# Reading a Helical Interface, One Mutation at a Time

## How the starting design sits

The target is a bacterial four helix bundle protein, and the chain shown may be one domain of it. Every structure and outcome below was computed, not measured, so any of the predicted effects on binding could be mistaken.

Target sequence: MRLANGIYDFTEKHKKVLSYSLRDQIERAALSVSNNVAEGFERGTTNELLMFIYIARGSAGEVRSMLCFIERRKGFDHFKAQNLDLKSIAEICSRQLRGRAEHLQNSDIKGQRHLNEKSRQQYET

The starting binder is a 67-residue minibinder, rich in arginine.

Starting design: MPPTPRARRLVRLAGDAIRNARRNPRLYRKLRRLFRRFLRAVRRGDRRRVDRLYERMADLFIGWARQ

The two are predicted to dock like this:
């Protein structure tokens, strides 16, 4: 949500210097992060959840790549701080999503007798 | 007849994965071939084939994206 709002504010502010195609692409990529994170959280199968997570991570990488492209264009030196902030947000999203994917895959692969969230509930009763 | 909510979700997931894979031409072509077959299965309501083709696309994409 934060990344998508930040990207839409950025593209609206700079619509005179950003082509429609570039604005459309970066906006779609940013929304893809938010939508896939939200939907992945609510899904039941491991492969569906992993798909949402890895798609969202790929989309965050796309946003970062497009911001790197934009910052090299003429007339964007004045807005370098905003661009840096948005790249940082996208990078944090990417790292968090990788961590979630790794955690999920480790839990699914091991299947160990160690405590997990289900076993923890058992102890609380 | 309209596809189930689950089938609509899987179509969107597979489509998004293909868009993400564009920078890898070999993976992109594999996913596109599977996606065409997958869409046909969705339109026919062949739920087993929808699930099978989705799992194949997911395995390819997740295997690549994990790197």
């Amino acid at each position: 949500m934060r990344l998508a709002n930040g990207i839409y504010d950025f593209t609206e502010k700079h619509k005179k210097v950003l082509s429609y195609s570039l604005r459309d692409q970066i906006e779609r990529a940013a929304l893809s992060v938010s939508n896939n994170v939200a939907e992945g959280f609510e899904r039941g199968t491991t492969n569906e959840l992993l798909m949402f997570i890895y798609i969202a991570r790929g989309s965050a990488g796309e946003v970062r790549s497009m911001l790197c492209f934009i910052e090299r264009r003429k007339g964007f030196d004045h807005f370098k701080a905003q661009n840096l902030d948005l790249k940082s947000i996208a990078e944090i999203c990417s790292r968090q999503l990788r961590g979630r994917a790794e955690h999920l895959q480790n839990s699914d692969i091991k299947g160990q007798r160690h405590l997990n969230e289900k076993s923890r509930q058992q102890y609380e009763t | 007849m309209p596809p189930t909510p689950r089938a609509r979700r899987l179509v969107r997931l597979a489509g998004d994965a293909i868009r993400n894979a564009r920078r890898n031409p070999r993976l992109y072509r594999k996913l596109r071939r599977l996606f065409r077959r997958f869409l046909r299965a969705v339109r026919r309501g062949d739920r087993r084939r929808v699930d099978r083709l989705y799992e194949r696309m997911a395995d390819l994409f997740i295997g690549w994206a994990r790197q």

Two of its helices faced the target. On helix 1, binder R6 and R9 formed salt bridges with target E48, R12 with E39, and R19 with E62. L13 lay against target M51 and F52, while D16, A17 and N20 lined up beside I55. On helix 3, binder Y54, A58, F61 and I62 covered a mostly nonpolar patch around target M51 and Y54, and E55 hydrogen-bonded to N47. The interface thus had a greasy center with charged pairs around it. In each round, mutations were made to the best design so far, called the baseline.

## The E48 corner and the M51–Y54 patch

Round 1 combined R9N/R66L. Binder R9 paired with target E48 and lay against F52, although it also sat near the like-charged R43. R66, on helix 3, rested on target Y54. The variant was expected to be a much weaker binder, and the baseline stayed. The model gave no dependable placement for either new side chain. Asparagine carries no charge to pair with E48, which may have contributed.

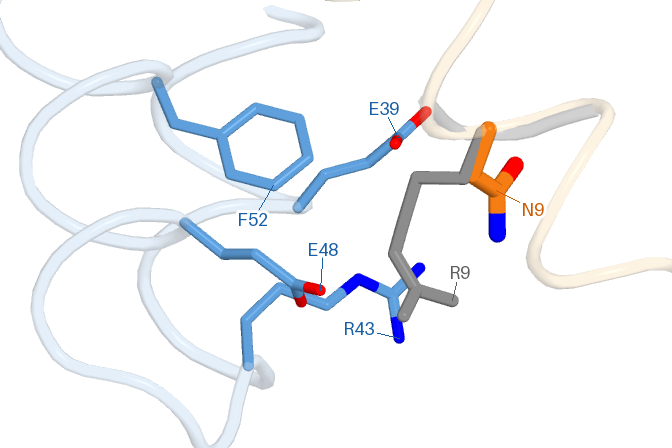
Close-up of R9N laid onto the earlier pose, with the old side chain gray, the new one orange, and target residues including R43, E48 and F52 blue. In every panel, a dashed line is a polar contact in that particular model; the text follows the consensus of the predictions, so the two can differ.

Round 2 combined L10F/I62E. Binder L10 leaned on target E48, and I62 sat among L50, M51 and Y54. Predicted affinity was much lower, so neither mutation was kept. No new contacts could be read with confidence. The likeliest problem is a negative charge at position 62, placed where the target is largely nonpolar.

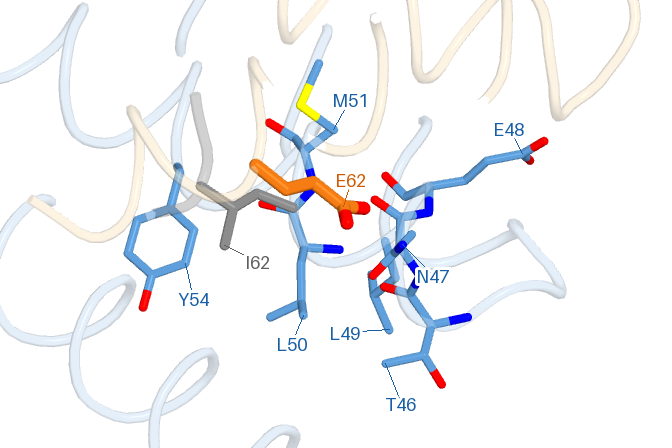
Close-up of I62E laid onto the earlier pose, near target L50, M51 and Y54.

Round 3 combined Y54F/A65L. Binder Y54 touched target E48 and M51, and the small A65 lay against target Y54. The pair was expected to be a weaker binder, and the baseline was unchanged. The new contacts were again uncertain. Leucine is bulkier than alanine and may have crowded position 65, but the round doesn't separate the two mutations.

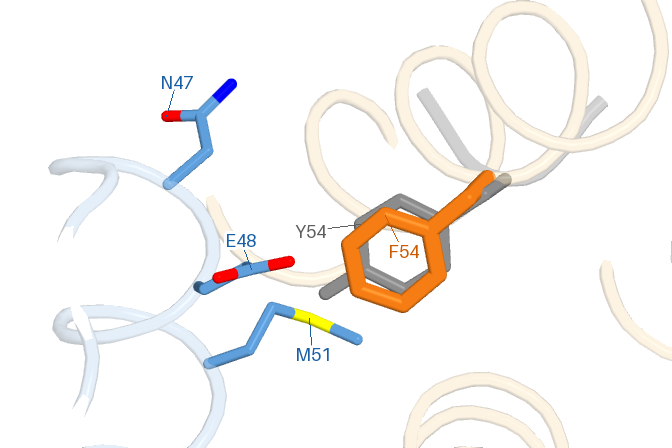
Close-up of Y54F beside target N47, E48 and M51.

Round 4 combined R9M/L10F, neighbors on helix 1 that both touched target E48, with R9 also reaching R43 and F52. Predicted affinity was much lower, and the baseline carried on. Neither new residue had a trustworthy position. Methionine, like the asparagine of round 1, cannot form a salt bridge with E48, a plausible part of the loss.

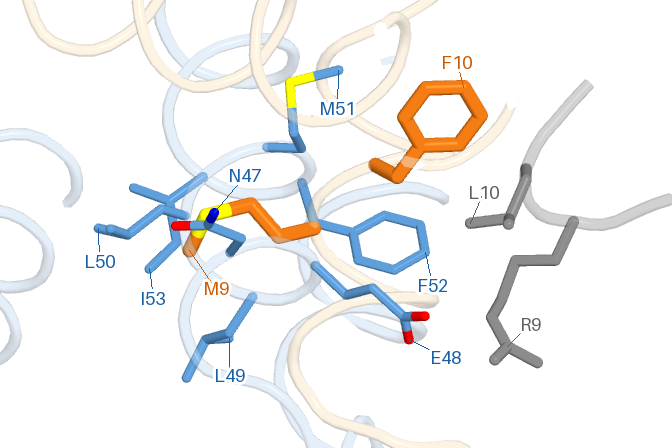
Close-up of R9M and L10F laid onto the earlier pose, near target E48, M51 and F52.

Round 5 combined Y54S/F61L on helix 3. Binder Y54 covered target E48 and M51, while F61 packed among M51, Y54 and I55. This variant was expected to be a much weaker binder and was set aside. Its contacts could not be modelled reliably. Both mutations removed an aromatic ring, probably leaving the nonpolar patch less well covered.

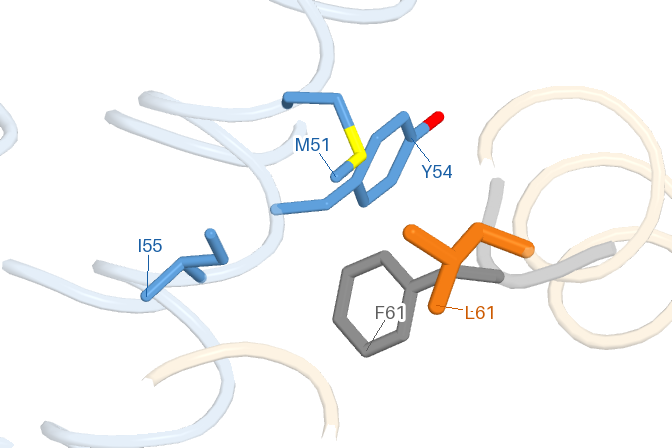
Close-up of F61L laid onto the earlier pose, near target M51, Y54 and I55.

Round 6 combined R12H/R66N. Binder R12 formed a salt bridge with target E39, and R66 lay on Y54. Predicted affinity was lower, and the baseline held. Where the new side chains went remained unclear. Histidine is often uncharged, so it may have been a poorer partner for E39.

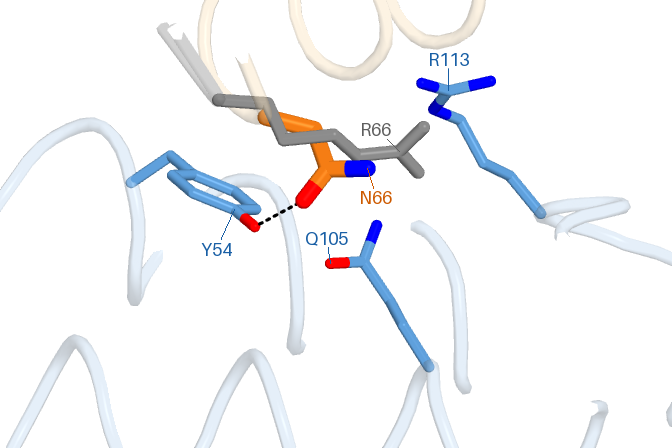
Close-up of R66N near target Y54, Q105 and R113.

## The I55 side of helix 1

Round 7 combined N20R/F61Y. Binder N20 touched only target I55, and F61 packed on M51, Y54 and I55. The variant was expected to bind about as well as the baseline, which was retained. R20 reached I55, G58 and S59, with a hydrogen bond to S59 and a salt bridge to E62, while Y61 kept the contacts of F61. The contacts alone don't explain why these additions brought no predicted gain.

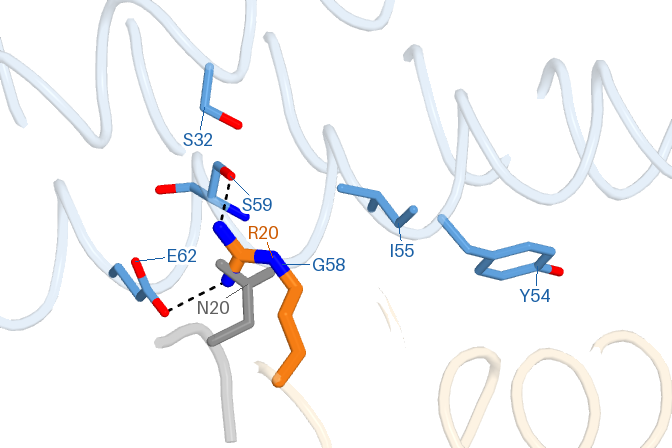
Close-up of N20R near target I55, S59 and E62.

Round 8 combined R9K/A17M. Binder R9 had its salt bridge to target E48 and its packing on R43 and F52, and A17 sat against I55. Predicted affinity was much lower, and the baseline stayed. The model could not place the new residues securely. Lysine keeps the positive charge, so charge loss is not the answer here; the larger methionine at position 17 may have crowded I55.

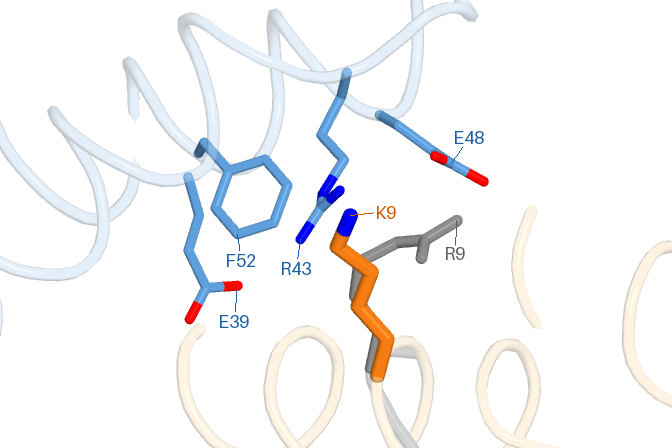
Close-up of R9K laid onto the earlier pose, near target R43, E48 and F52.

Round 9 combined N20Y/F61Y, so position 20, beside target I55, was tested again with the same partner mutation as in round 7. Little change in binding was predicted, and the baseline was kept. Y20 packed on I55 and G58 and hydrogen-bonded to S59 and E62. Y61 matched F61's contacts, and binder R12 gained a hydrogen bond to target N36. Here too, extra polar contacts came without a predicted benefit, for reasons the model doesn't show.

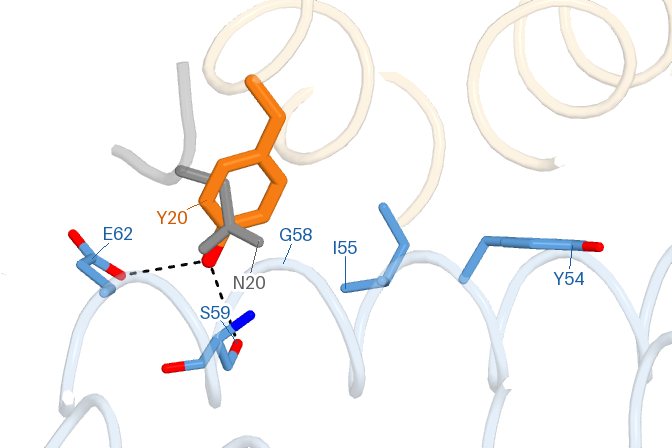
Close-up of N20Y near target I55, G58, S59 and E62.

Round 10 combined N20M/F38L. Binder N20 still touched only target I55, and F38, on helix 2, had no steady contact with the target. This variant was expected to be a stronger binder, and both mutations entered the baseline. M20 packed on I55, G58 and S59, while L38 remained without a steady contact. A nonpolar side chain probably suits I55 better than asparagine does, though F38L could also have contributed.

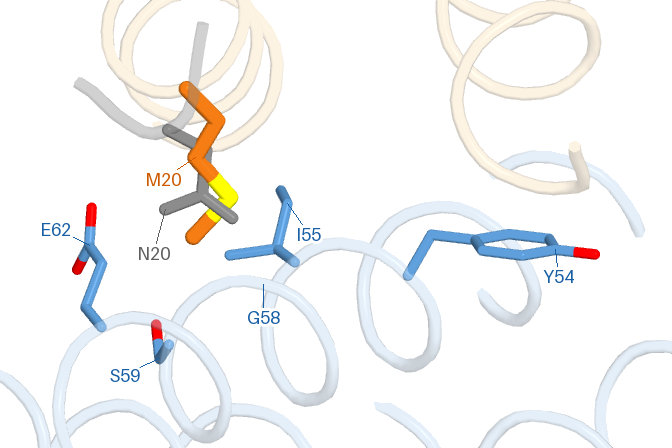
Close-up of N20M near target I55, G58 and S59.

## Where helices 1 and 3 meet E48 and M51

Round 11 combined R6S/A58L. Binder R6 formed a salt bridge with target E48, and A58 packed on M51. Predicted affinity was much lower, so the baseline of round 10 remained. No firm contacts could be assigned to S6 or L58. Serine has no charge to offer E48, and leucine is larger than alanine; either change may have hurt.

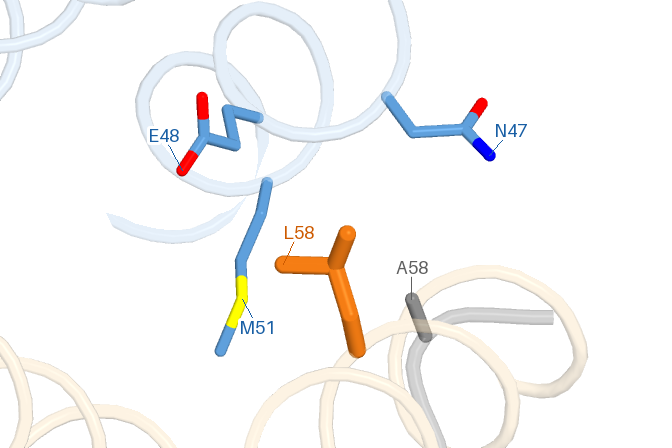
Close-up of A58L near target N47, E48 and M51.

Round 12 combined L10H/Y54F. Binder L10 packed on target E48, and Y54 on E48 and M51. The variant was expected to be a stronger binder, and both mutations joined the baseline. H10 still packed on E48 and added a hydrogen bond to it, while F54 kept Y54's contacts; R9 no longer packed on R43. A polar side chain at position 10 probably suits the acidic E48 better than leucine does.

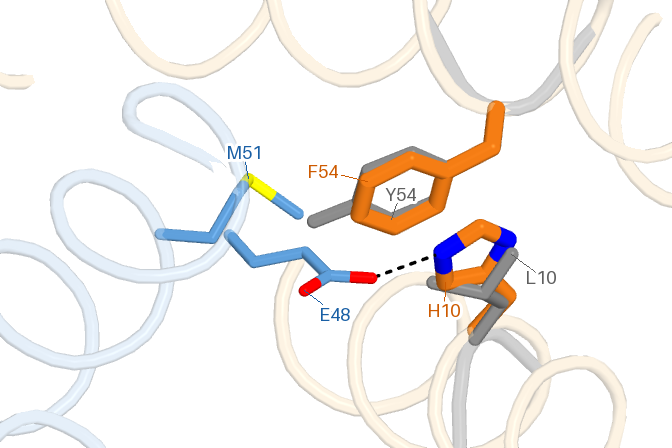
Close-up of Y54F and L10H near target E48 and M51, with the old binder laid onto the new pose.

Round 13 combined R6M/F61Y. Binder R6 still paired with target E48, and F61 packed on M51, Y54 and I55. Predicted affinity was lower, and the baseline did not change. M6 made only slight contact with E48, Y61 kept F61's contacts, and M20 lost its packing on S59. The missing positive charge at position 6 is a reasonable suspect.

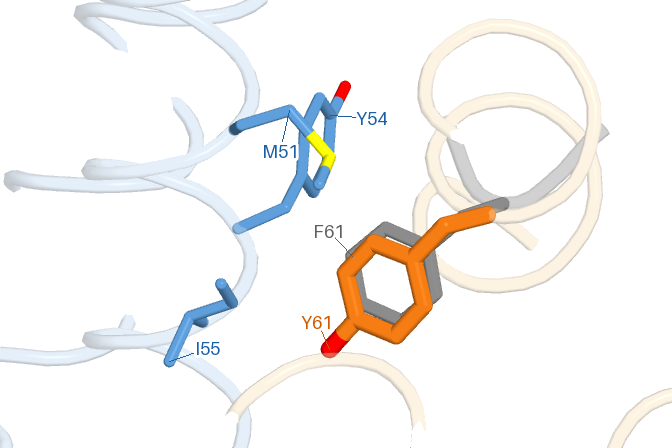
Close-up of F61Y near target M51, Y54 and I55.

## Along helix 1, from E48 to I55

Round 14 combined R12F/R56K. Binder R12 formed its salt bridge with target E39, and R56, on helix 3, had no steady target contact. The variant was expected to be a much weaker binder and was not carried forward. F12 had no steady contact, and K56 had none either. An uncharged phenylalanine cannot replace the salt bridge to E39, which probably accounts for some of the drop.

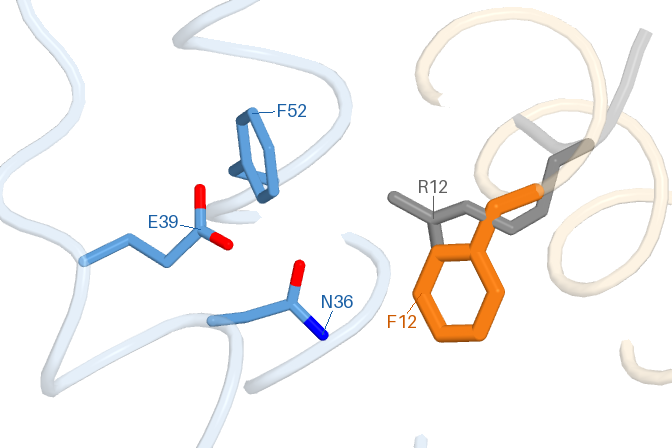
Close-up of R12F near target N36, E39 and F52.

Round 15 combined R6K/D16N. Binder R6 had its salt bridge with target E48, and D16 packed on I55. Predicted affinity was higher, and both mutations were added to the baseline. K6 made only a glancing contact with E48, while N16 stayed packed on I55. Removing a charge beside nonpolar I55 may have helped, but the contacts don't settle it.

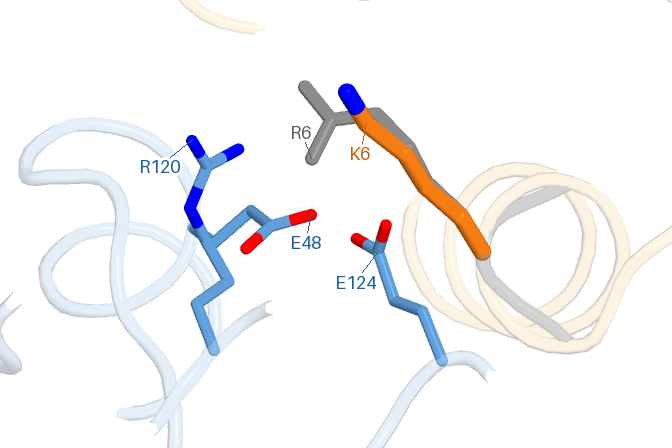
Close-up of R6K near target E48, R120 and E124, with the old binder laid onto the new pose.

Round 16 combined K6R/G15A. Binder K6 only grazed target E48, and G15 had no steady target contact. The variant was expected to be neither clearly stronger nor clearly weaker, and the baseline kept K6 and G15. R6 regained the salt bridge to E48, while A15 touched nothing steadily. Since both residues at position 6 are positively charged, the swap may simply matter little.

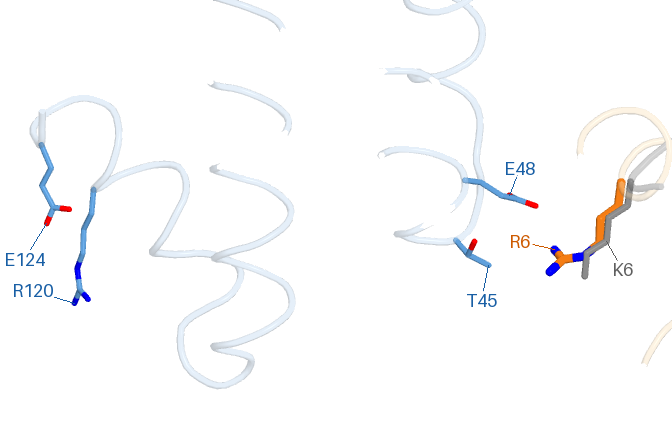
Close-up of K6R near target T45, E48, R120 and E124.

Round 17 combined A14Y/N16Y. Binder A14 brushed target M51, and N16 packed on I55. Predicted affinity was much lower, and the baseline stood. Y14 had no steady contact, though Y16 still packed on I55. On helix 3, M57 gained packing on M51, while D59 lost a hydrogen bond to N47. Two large side chains in place of smaller ones may have crowded the interface.

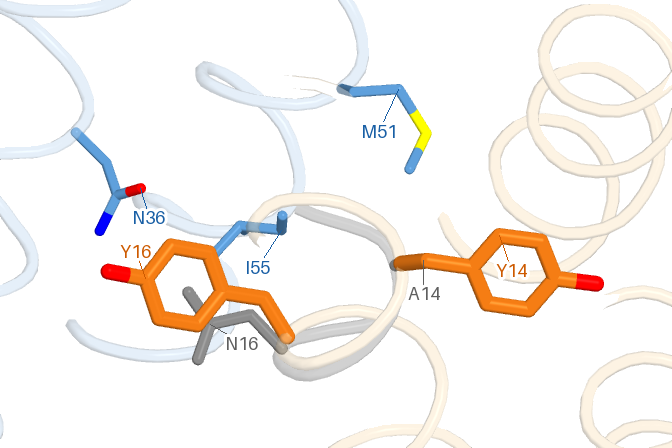
Close-up of N16Y and A14Y near target N36, M51 and I55.

## What this target wants from a binder

The best design was therefore the baseline left by round 15, carrying N20M/F38L, L10H/Y54F and R6K/D16N. It was predicted to bind much more strongly than the starting design.

Final design: MPPTPKARRHVRLAGNAIRMARRNPRLYRKLRRLFRRLLRAVRRGDRRRVDRLFERMADLFIGWARQ

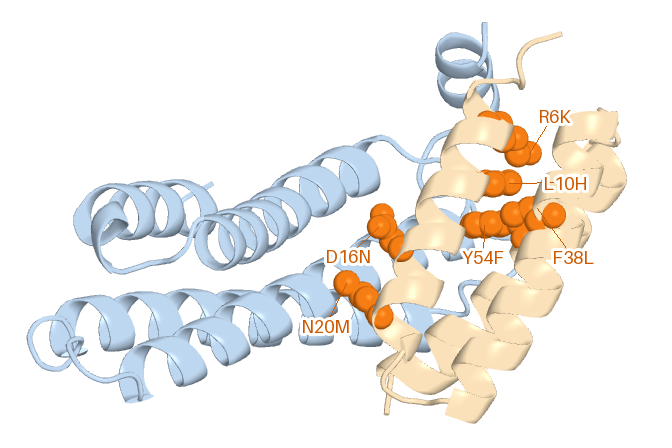
The whole final complex, with the target pale blue, the binder pale orange, and the side chains that differ from the start shown as orange spheres.

The predictions favor a nonpolar center with well-placed charge around it. On helix 3, binder F54, F61 and I62 cover target M51 and its neighbors. Position 54 accepted phenylalanine in a successful pair, and tyrosine at 61 kept the same contacts. Losing both rings together, or putting glutamate at 62 alongside L10F, went with large predicted losses. Small alanines at 58 and 65 also look sensible, though leucine was tried at each only with a second mutation.

On helix 1, the predictions favor arginine at 9 and 12, facing target E48 and E39. Every replacement there fared worse, but always in company, so the size of each effect is uncertain. Position 6 seems to need a positive charge more than a particular salt bridge. Histidine suits position 10, beside E48, and methionine suits position 20, beside I55, G58 and S59; both came from paired mutations.

What to avoid, on this evidence, is negative charge in the M51–Y54 patch, loss of the positive charges facing E39 and E48, and added bulk where helix 1 runs close to the target. More contacts are not a reliable guide either: arginine and tyrosine at position 20 gained several, with no predicted improvement.